# Side-chain swaps in a nanobody against a Moraxella plasmid stabilization protein

The helical site on this Moraxella plasmid stabilization protein mixes leucines with acidic side chains. A binder must therefore cover greasy surface without leaving carboxylates stripped of both water and partners. All structures and binding effects here come from computation, not measurement.

Target sequence: MSTHSVYGVIYTQTAQDDLEQIALFYAQTADLTVVELILGRIDSAVMTLEQMPRRCQAVQFDTKGRDIRKLSIPKTPIIAYFEIIQQTVYILKIEHGKADQRHLFEYL

Starting nanobody (VHH): QVQLQESGGGLVQAGGSLRLSCAASGHTSSIITAGWFRQAPGKEREFVGAILWKFPVSSYADSVKDRFTISRDNAKNTVYLEMNNLKPEDTAVYYCAAKDFSGYPSDDEDSYAYWGQGTQVTVSS

The two are predicted to dock like this:
Amino acid sequence: MSTHSVYGVIYTQTAQDDLEQIALFYAQTADLTVVELILGRIDSAVMTLEQMPRRCQAVQFDTKGRDIRKLSIPKTPIIAYFEIIQQTVYILKIEHGKADQRHLFEYL
Amino acid sequence: QVQLQESGGGLVQAGGSLRLSCAASGHTSSIITAGWFRQAPGKEREFVGAILWKFPVSSYADSVKDRFTISRDNAKNTVYLEMNNLKPEDTAVYYCAAKDFSGYPSDDEDSYAYWGQGTQVTVSS
Repeated sequence: MSTHSVYGVIYTQTAQDDLEQIALFYAQTADLTVVELILGRIDSAVMTLEQMPRRCQAVQFDTKGRDIRKLSIPKTPIIAYFEIIQQTVYILKIEHGKADQRHLFEYL
Repeated sequence: QVQLQESGGGLVQAGGSLRLSCAASGHTSSIITAGWFRQAPGKEREFVGAILWKFPVSSYADSVKDRFTISRDNAKNTVYLEMNNLKPEDTAVYYCAAKDFSGYPSDDEDSYAYWGQGTQVTVSS
């Protein structure tokens, strides 16, 4: 029997709060099916990190030695930032792409 | 596996109010949307409204939009349907339903994987 290396994927509390803000942002039209679509795209993309999460580029700003990587969510302006610790991917932040990336992790 | 159980149905006079509850158990973390459907005798089951499981975003069928409100109690894994200004036309069996990320984003009942047994609401004139 062969096995493939599979990573756990965990949304941190900060990432969960970010999901709520994204849901509320898209809900301004009260269109629930659009919000379902956006959340589904985020989750589908994030779950691909179970396989080969180091394929994603590291961020360009100074992270004080942490290996923080980014994943663009297809068909959205949304980016997920994550860190790999042992066999677990931790989703640290989920933001629209206009956020100032240098300040995203000052309090982490 | 998710189990859903409705409660709160009954007999009410036209113009009255009633609140239905839907308690969820099992793997509730997989739920993304909870919905309410209803079926009158001899008619097809129809969409009433839905709410996201984790966020306060809801939508409603046009026929109930200004009279019904869906809300959620996170601590109890429970969704509510508050029905106001009830009409005889609202008489039906009301069903709670839920879907996970595999569900198609639509109001169609085929997108919902989990269903309760239903609770009867009867509105008399």

Numbering is sequential along each chain and follows no antibody scheme. Each candidate is made from the running best, initially the starting nanobody.

## Candidate 1

Against the running best, the K99H + S106H variant loses heavily on predicted affinity. In the starting CDR3, K99 forms a salt bridge with target E36, while S106 grazes target T33 and E36. Mostly neutral histidine would replace that charge poorly, but the variant cannot be placed reliably, so the cause stays open.

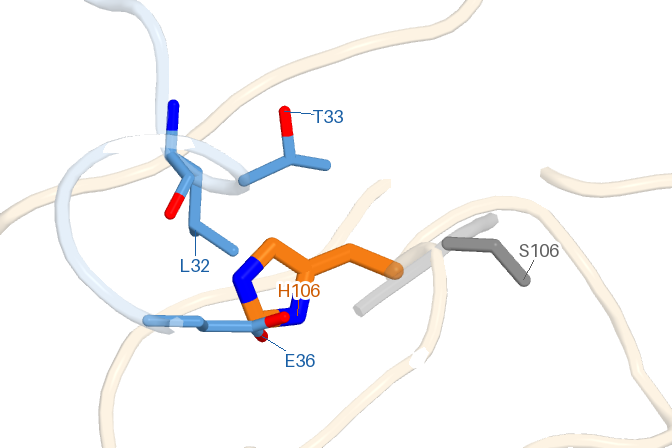
S106H overlaid on the earlier pose near target L32, T33 and E36, with the old side chain gray, the new orange and the target blue. Each close-up shows one of several predicted models, with close polar atoms joined by dashes; only those that persist from model to model count as bonds in the text.

## Candidate 2

L52T + S59W + S106D greatly weakens predicted binding. Before the swaps, binder L52 rests against target L32, which binder S59 brushes; afterward, no dependable complex emerges. Lost hydrophobic cover, tryptophan's bulk or an aspartate near target E36 could each contribute.

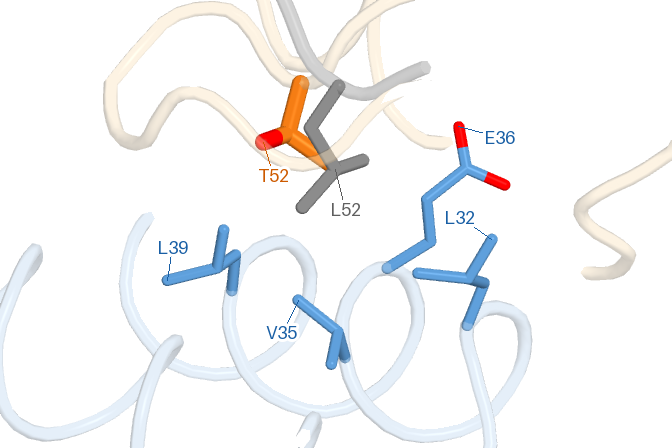
L52T near target L32, V35, E36 and L39.

## Candidate 3

The swap set A50T + F55L is predicted to underperform the running best by far. In CDR2, A50 only skims target L32, whereas F55 lies across target L19, E20, A23 and L39. Leucine may cover that patch less well, although the variant's placement is uncertain.

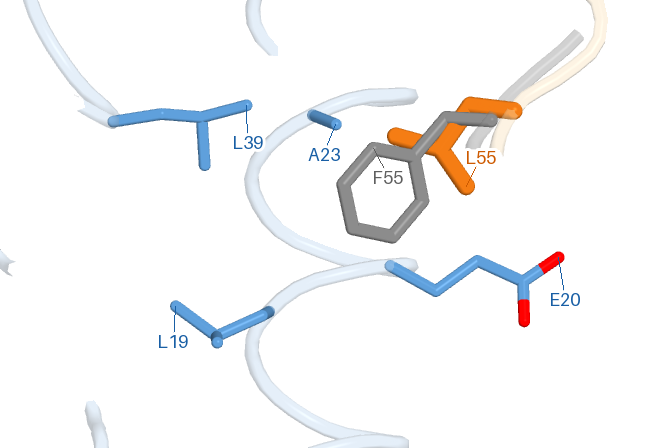
F55L overlaid on the earlier pose near target L19, E20, A23 and L39.

## Candidate 4

Against the running best, K99Y + F101N loses heavily on computed affinity. The swaps remove the salt bridge to target E36 and the ring covering target L39, G40 and D43. No trustworthy pose shows what replaces them.

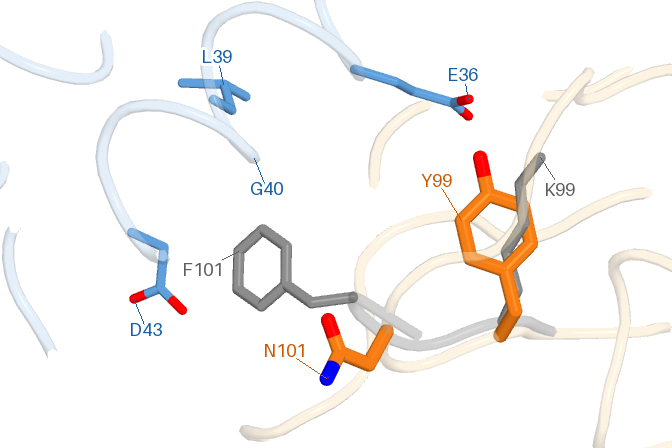
F101N and K99Y overlaid on the earlier pose near target E36, L39, G40 and D43.

## Candidate 5

F55L + P56G + S59L sharply weakens modelled binding. Along with the binder's F55 ring goes P56, which sits against target L24. Glycine may also loosen CDR2, but the new contacts are unresolved.

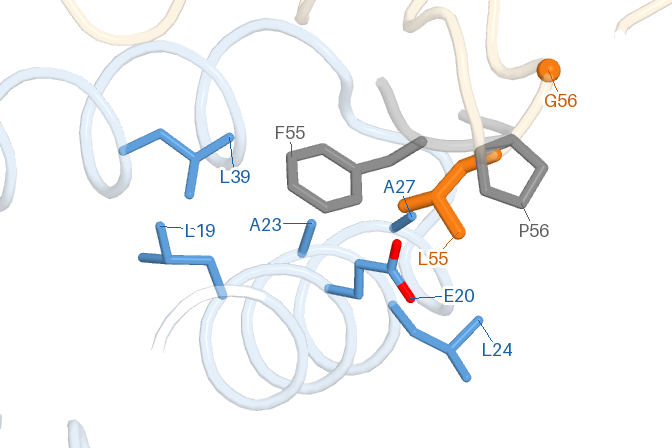
F55L and P56G near target L19, E20, A23, L24, A27 and L39.

## Candidate 6

The set F55L + F101K + P105Y is predicted to underperform the running best. Binder L55 keeps only target E20, K101 finds no lasting partner, and Y105 stays as peripheral as the proline. Binder Y104 gains contact with target E36 and G40, apparently too little to offset losing both phenylalanines.

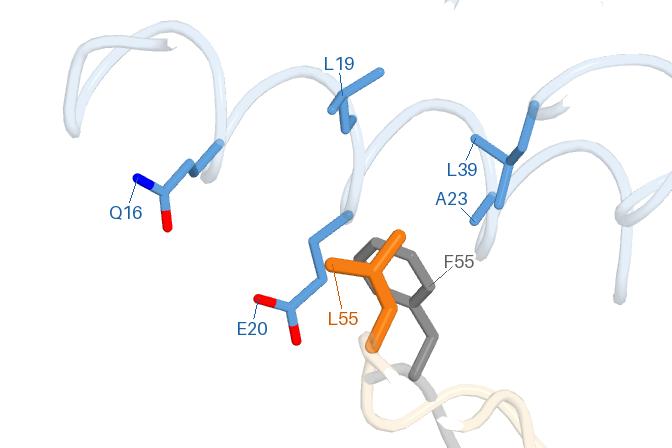
F55L near target Q16, L19, E20, A23 and L39.

## Candidate 7

Against the running best, F55S + K99Y + P105Y loses by a wide margin on predicted affinity. No credible pose results. Small, polar serine seems a poor substitute for the ring against target L19 and L39, though the bridge to target E36 disappears too.

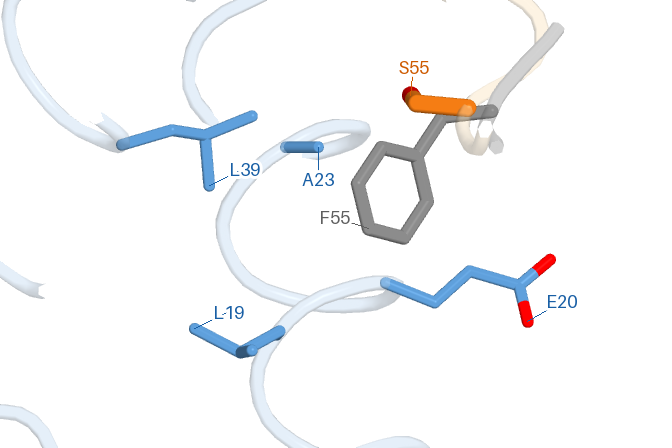
F55S overlaid on the earlier pose near target L19, E20, A23 and L39.

## Candidate 8

I51T + F55I + K99Y greatly weakens computed binding. Binder I51 only grazes target L32, so the better-connected F55 and K99 are likelier causes. Isoleucine is greasy but lacks a flat face; without a reliable pose, its role remains conjecture.

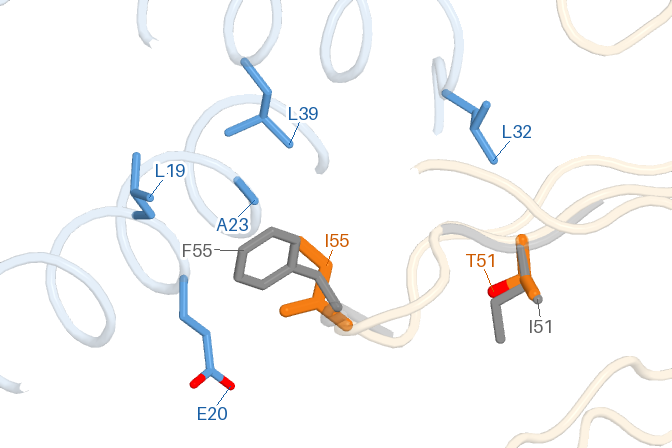
F55I and I51T overlaid on the earlier pose near target L19, E20, A23, L32 and L39.

## Candidate 9

The set L52D + F55R + P56S falls far below the running best in the predictions. Three nonpolar CDR2 residues that meet target leucines become charged or polar, and no dependable complex forms. The cost of burying such groups is a plausible reason.

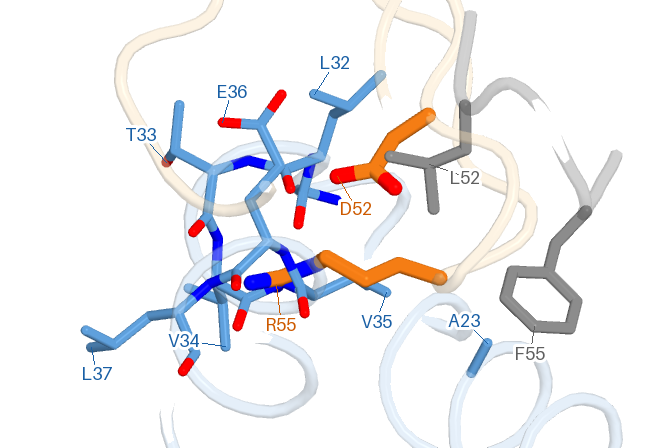
F55R and L52D overlaid on the earlier pose near target A23, L32, V35 and E36.

## Candidate 10

Against the running best, P56V + P105I loses heavily on modelled affinity. Binder P56 originally meets target L24, and P105 skims target T33 and E36. Branched replacements may reshape either loop, but the pose is too uncertain to tell.

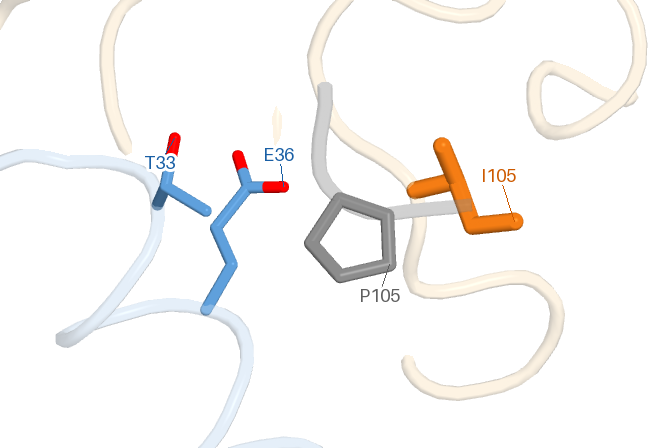
P105I near target T33 and E36.

## Candidate 11

Y104S + S111Q has essentially no effect on predicted binding. Neither CDR3 position holds the target steadily before or after, and binder V57 leaves target L32 at no evident cost. The starting nanobody remains the running best.

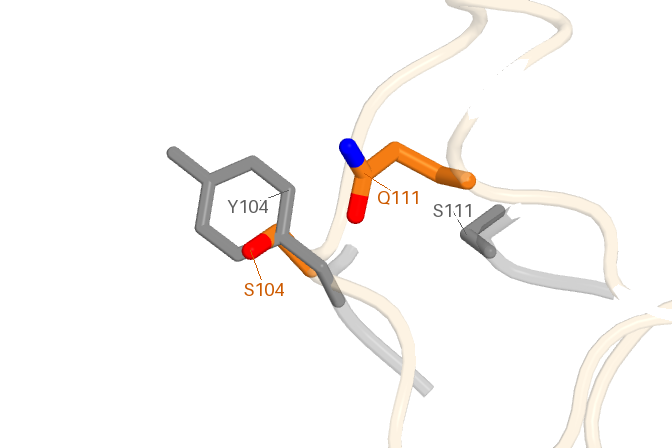
Y104S and S111Q, with no target residue close enough to draw.

## Candidate 12

The set I32L + P105G is predicted to outperform the running best, and is carried forward. In CDR1, binder L32 reaches target E36 and L39, where isoleucine makes no steady contact. Binder G105 forms a backbone hydrogen bond to target E36, plausibly because glycine offers the amide hydrogen that proline lacks. Binder K99 and Y104 also settle against target E36, and Y104 against target L37. Both swaps add contacts, so neither earns sole credit.

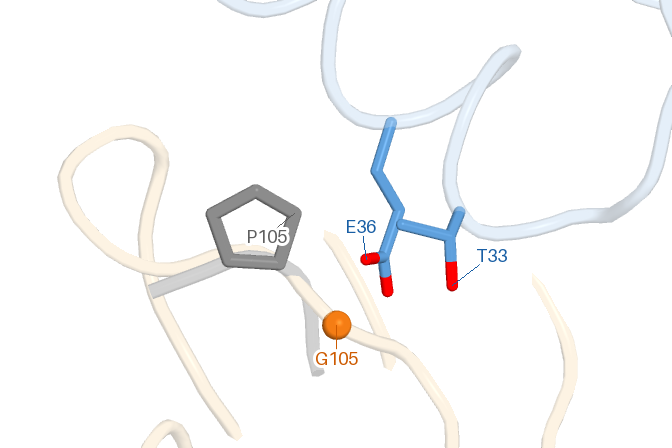
P105G near target T33 and E36.

## Candidate 13

Against the running best, F101T + G105T + S106H loses heavily on predicted affinity. Binder T101 gives up the ring's contacts, and T105 loses the bond to target E36. Binder H106 retains contact with target L32 and a hydrogen bond to target T33, but not serine's backbone bonds to target T33 and E36. Binder L52 gains target V35, yet binder L32 and Y104 release target E36, suggesting broad disruption around that carboxylate.

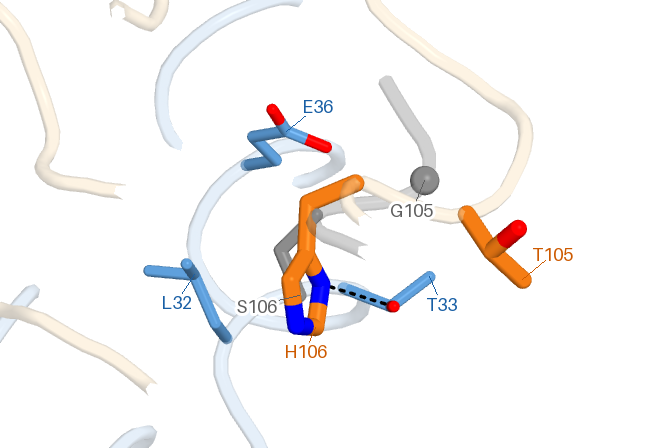
S106H and G105T near target L32, T33 and E36.

## Candidate 14

K99L + F101Y leaves predicted binding about unchanged, and is not kept. Binder L99 merely brushes target E36, while Y101 holds target L39 and D43 but not G40. Binder S106 loses its bonds to target T33, and binder V57 leaves target L32. The salt bridge thus appears dispensable here, unless tyrosine compensates.

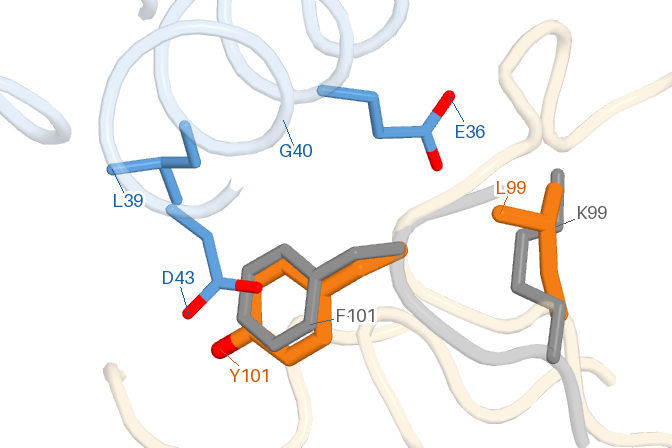
F101Y and K99L near target E36, L39, G40 and D43.

## Candidate 15

The set F101Y + D110G roughly matches the running best in the predictions, and is not adopted. Tyrosine covers target G40 and D43 but not L39, and binder position 110 stays out of contact. Binder S106 loses its hold on target L32 and T33 without an obvious net penalty.

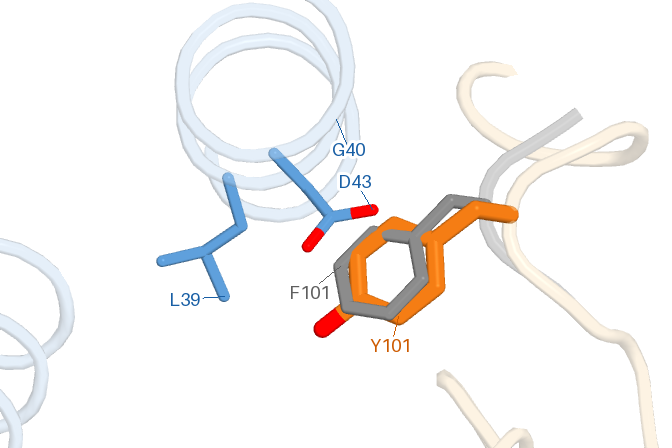
F101Y near target L39, G40 and D43.

## Candidate 16

Against the running best, A34V + F101H + S106A wins on predicted affinity and takes its place. Binder H101 keeps a ring against target G40 and D43, though not L39. Binder A106 sheds the hydroxyl's bond but preserves both backbone bonds and contact with target L32. Binder position 34 has no steady target partner either way, and binder V57 leaves target L32. These contacts do not explain the gain.

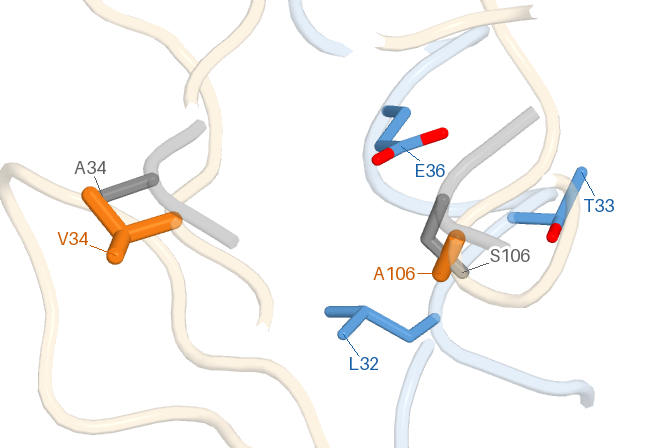
S106A and A34V with target L32, T33 and E36.

## Candidate 17

H101Y + S102G + G103K improves predicted binding, and is kept. Binder Y101 trades target G40 for L39 while retaining D43. Binder G102 now grazes target G40, and K103, like the glycine before it, only skims target E36. A larger ring, altered loop flexibility or positive charge near an acidic surface might help, but no swap is isolated.

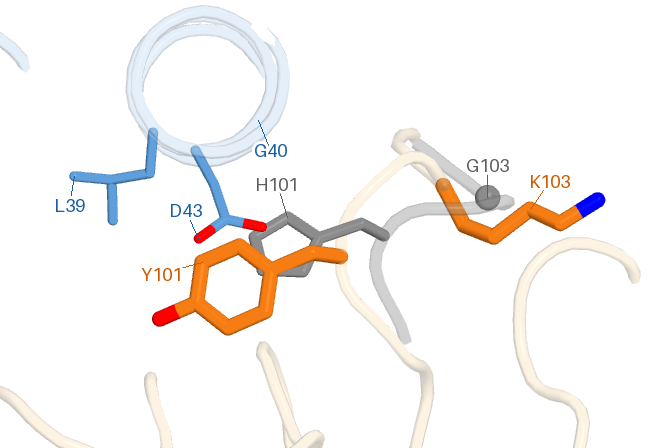
H101Y and G103K with target L39, G40 and D43.

## The final design and the target's preferences

Candidate 17 is the overall best, carrying I32L + A34V + F101Y + S102G + G103K + P105G + S106A. It is predicted to bind far better than the start, through a confidently modelled interface.

Final sequence: QVQLQESGGGLVQAGGSLRLSCAASGHTSSILTVGWFRQAPGKEREFVGAILWKFPVSSYADSVKDRFTISRDNAKNTVYLEMNNLKPEDTAVYYCAAKDYGKYGADDEDSYAYWGQGTQVTVSS

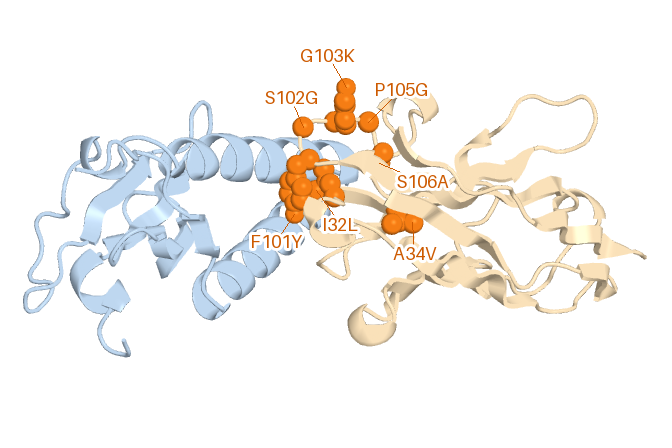
The final complex, with the target pale blue, the binder pale orange and side chains that differ from the start as orange spheres.

The predictions favor a binder that surrounds target E36. Binder T33 and the backbones of G105 and A106 supply hydrogen bonds, while binder L32, K99 and Y104 pack around it. Small residues appear to suit binder positions 105 and 106, and the K99 salt bridge may be replaceable once those backbone bonds exist.

They also favor a nonpolar CDR2 face, with L52 against target L32, F55 across target L19, E20 and L39, and P56 and V57 alongside. Binder position 101 fares best with an aromatic ring beside target D43, whether phenylalanine, histidine or tyrosine.

Because every swap comes in combination, the cautions are inferences. The predictions disfavor replacing binder F55 or P56, making position 52 polar, removing the ring at 101, or putting bulky or branched side chains at 105 and 106.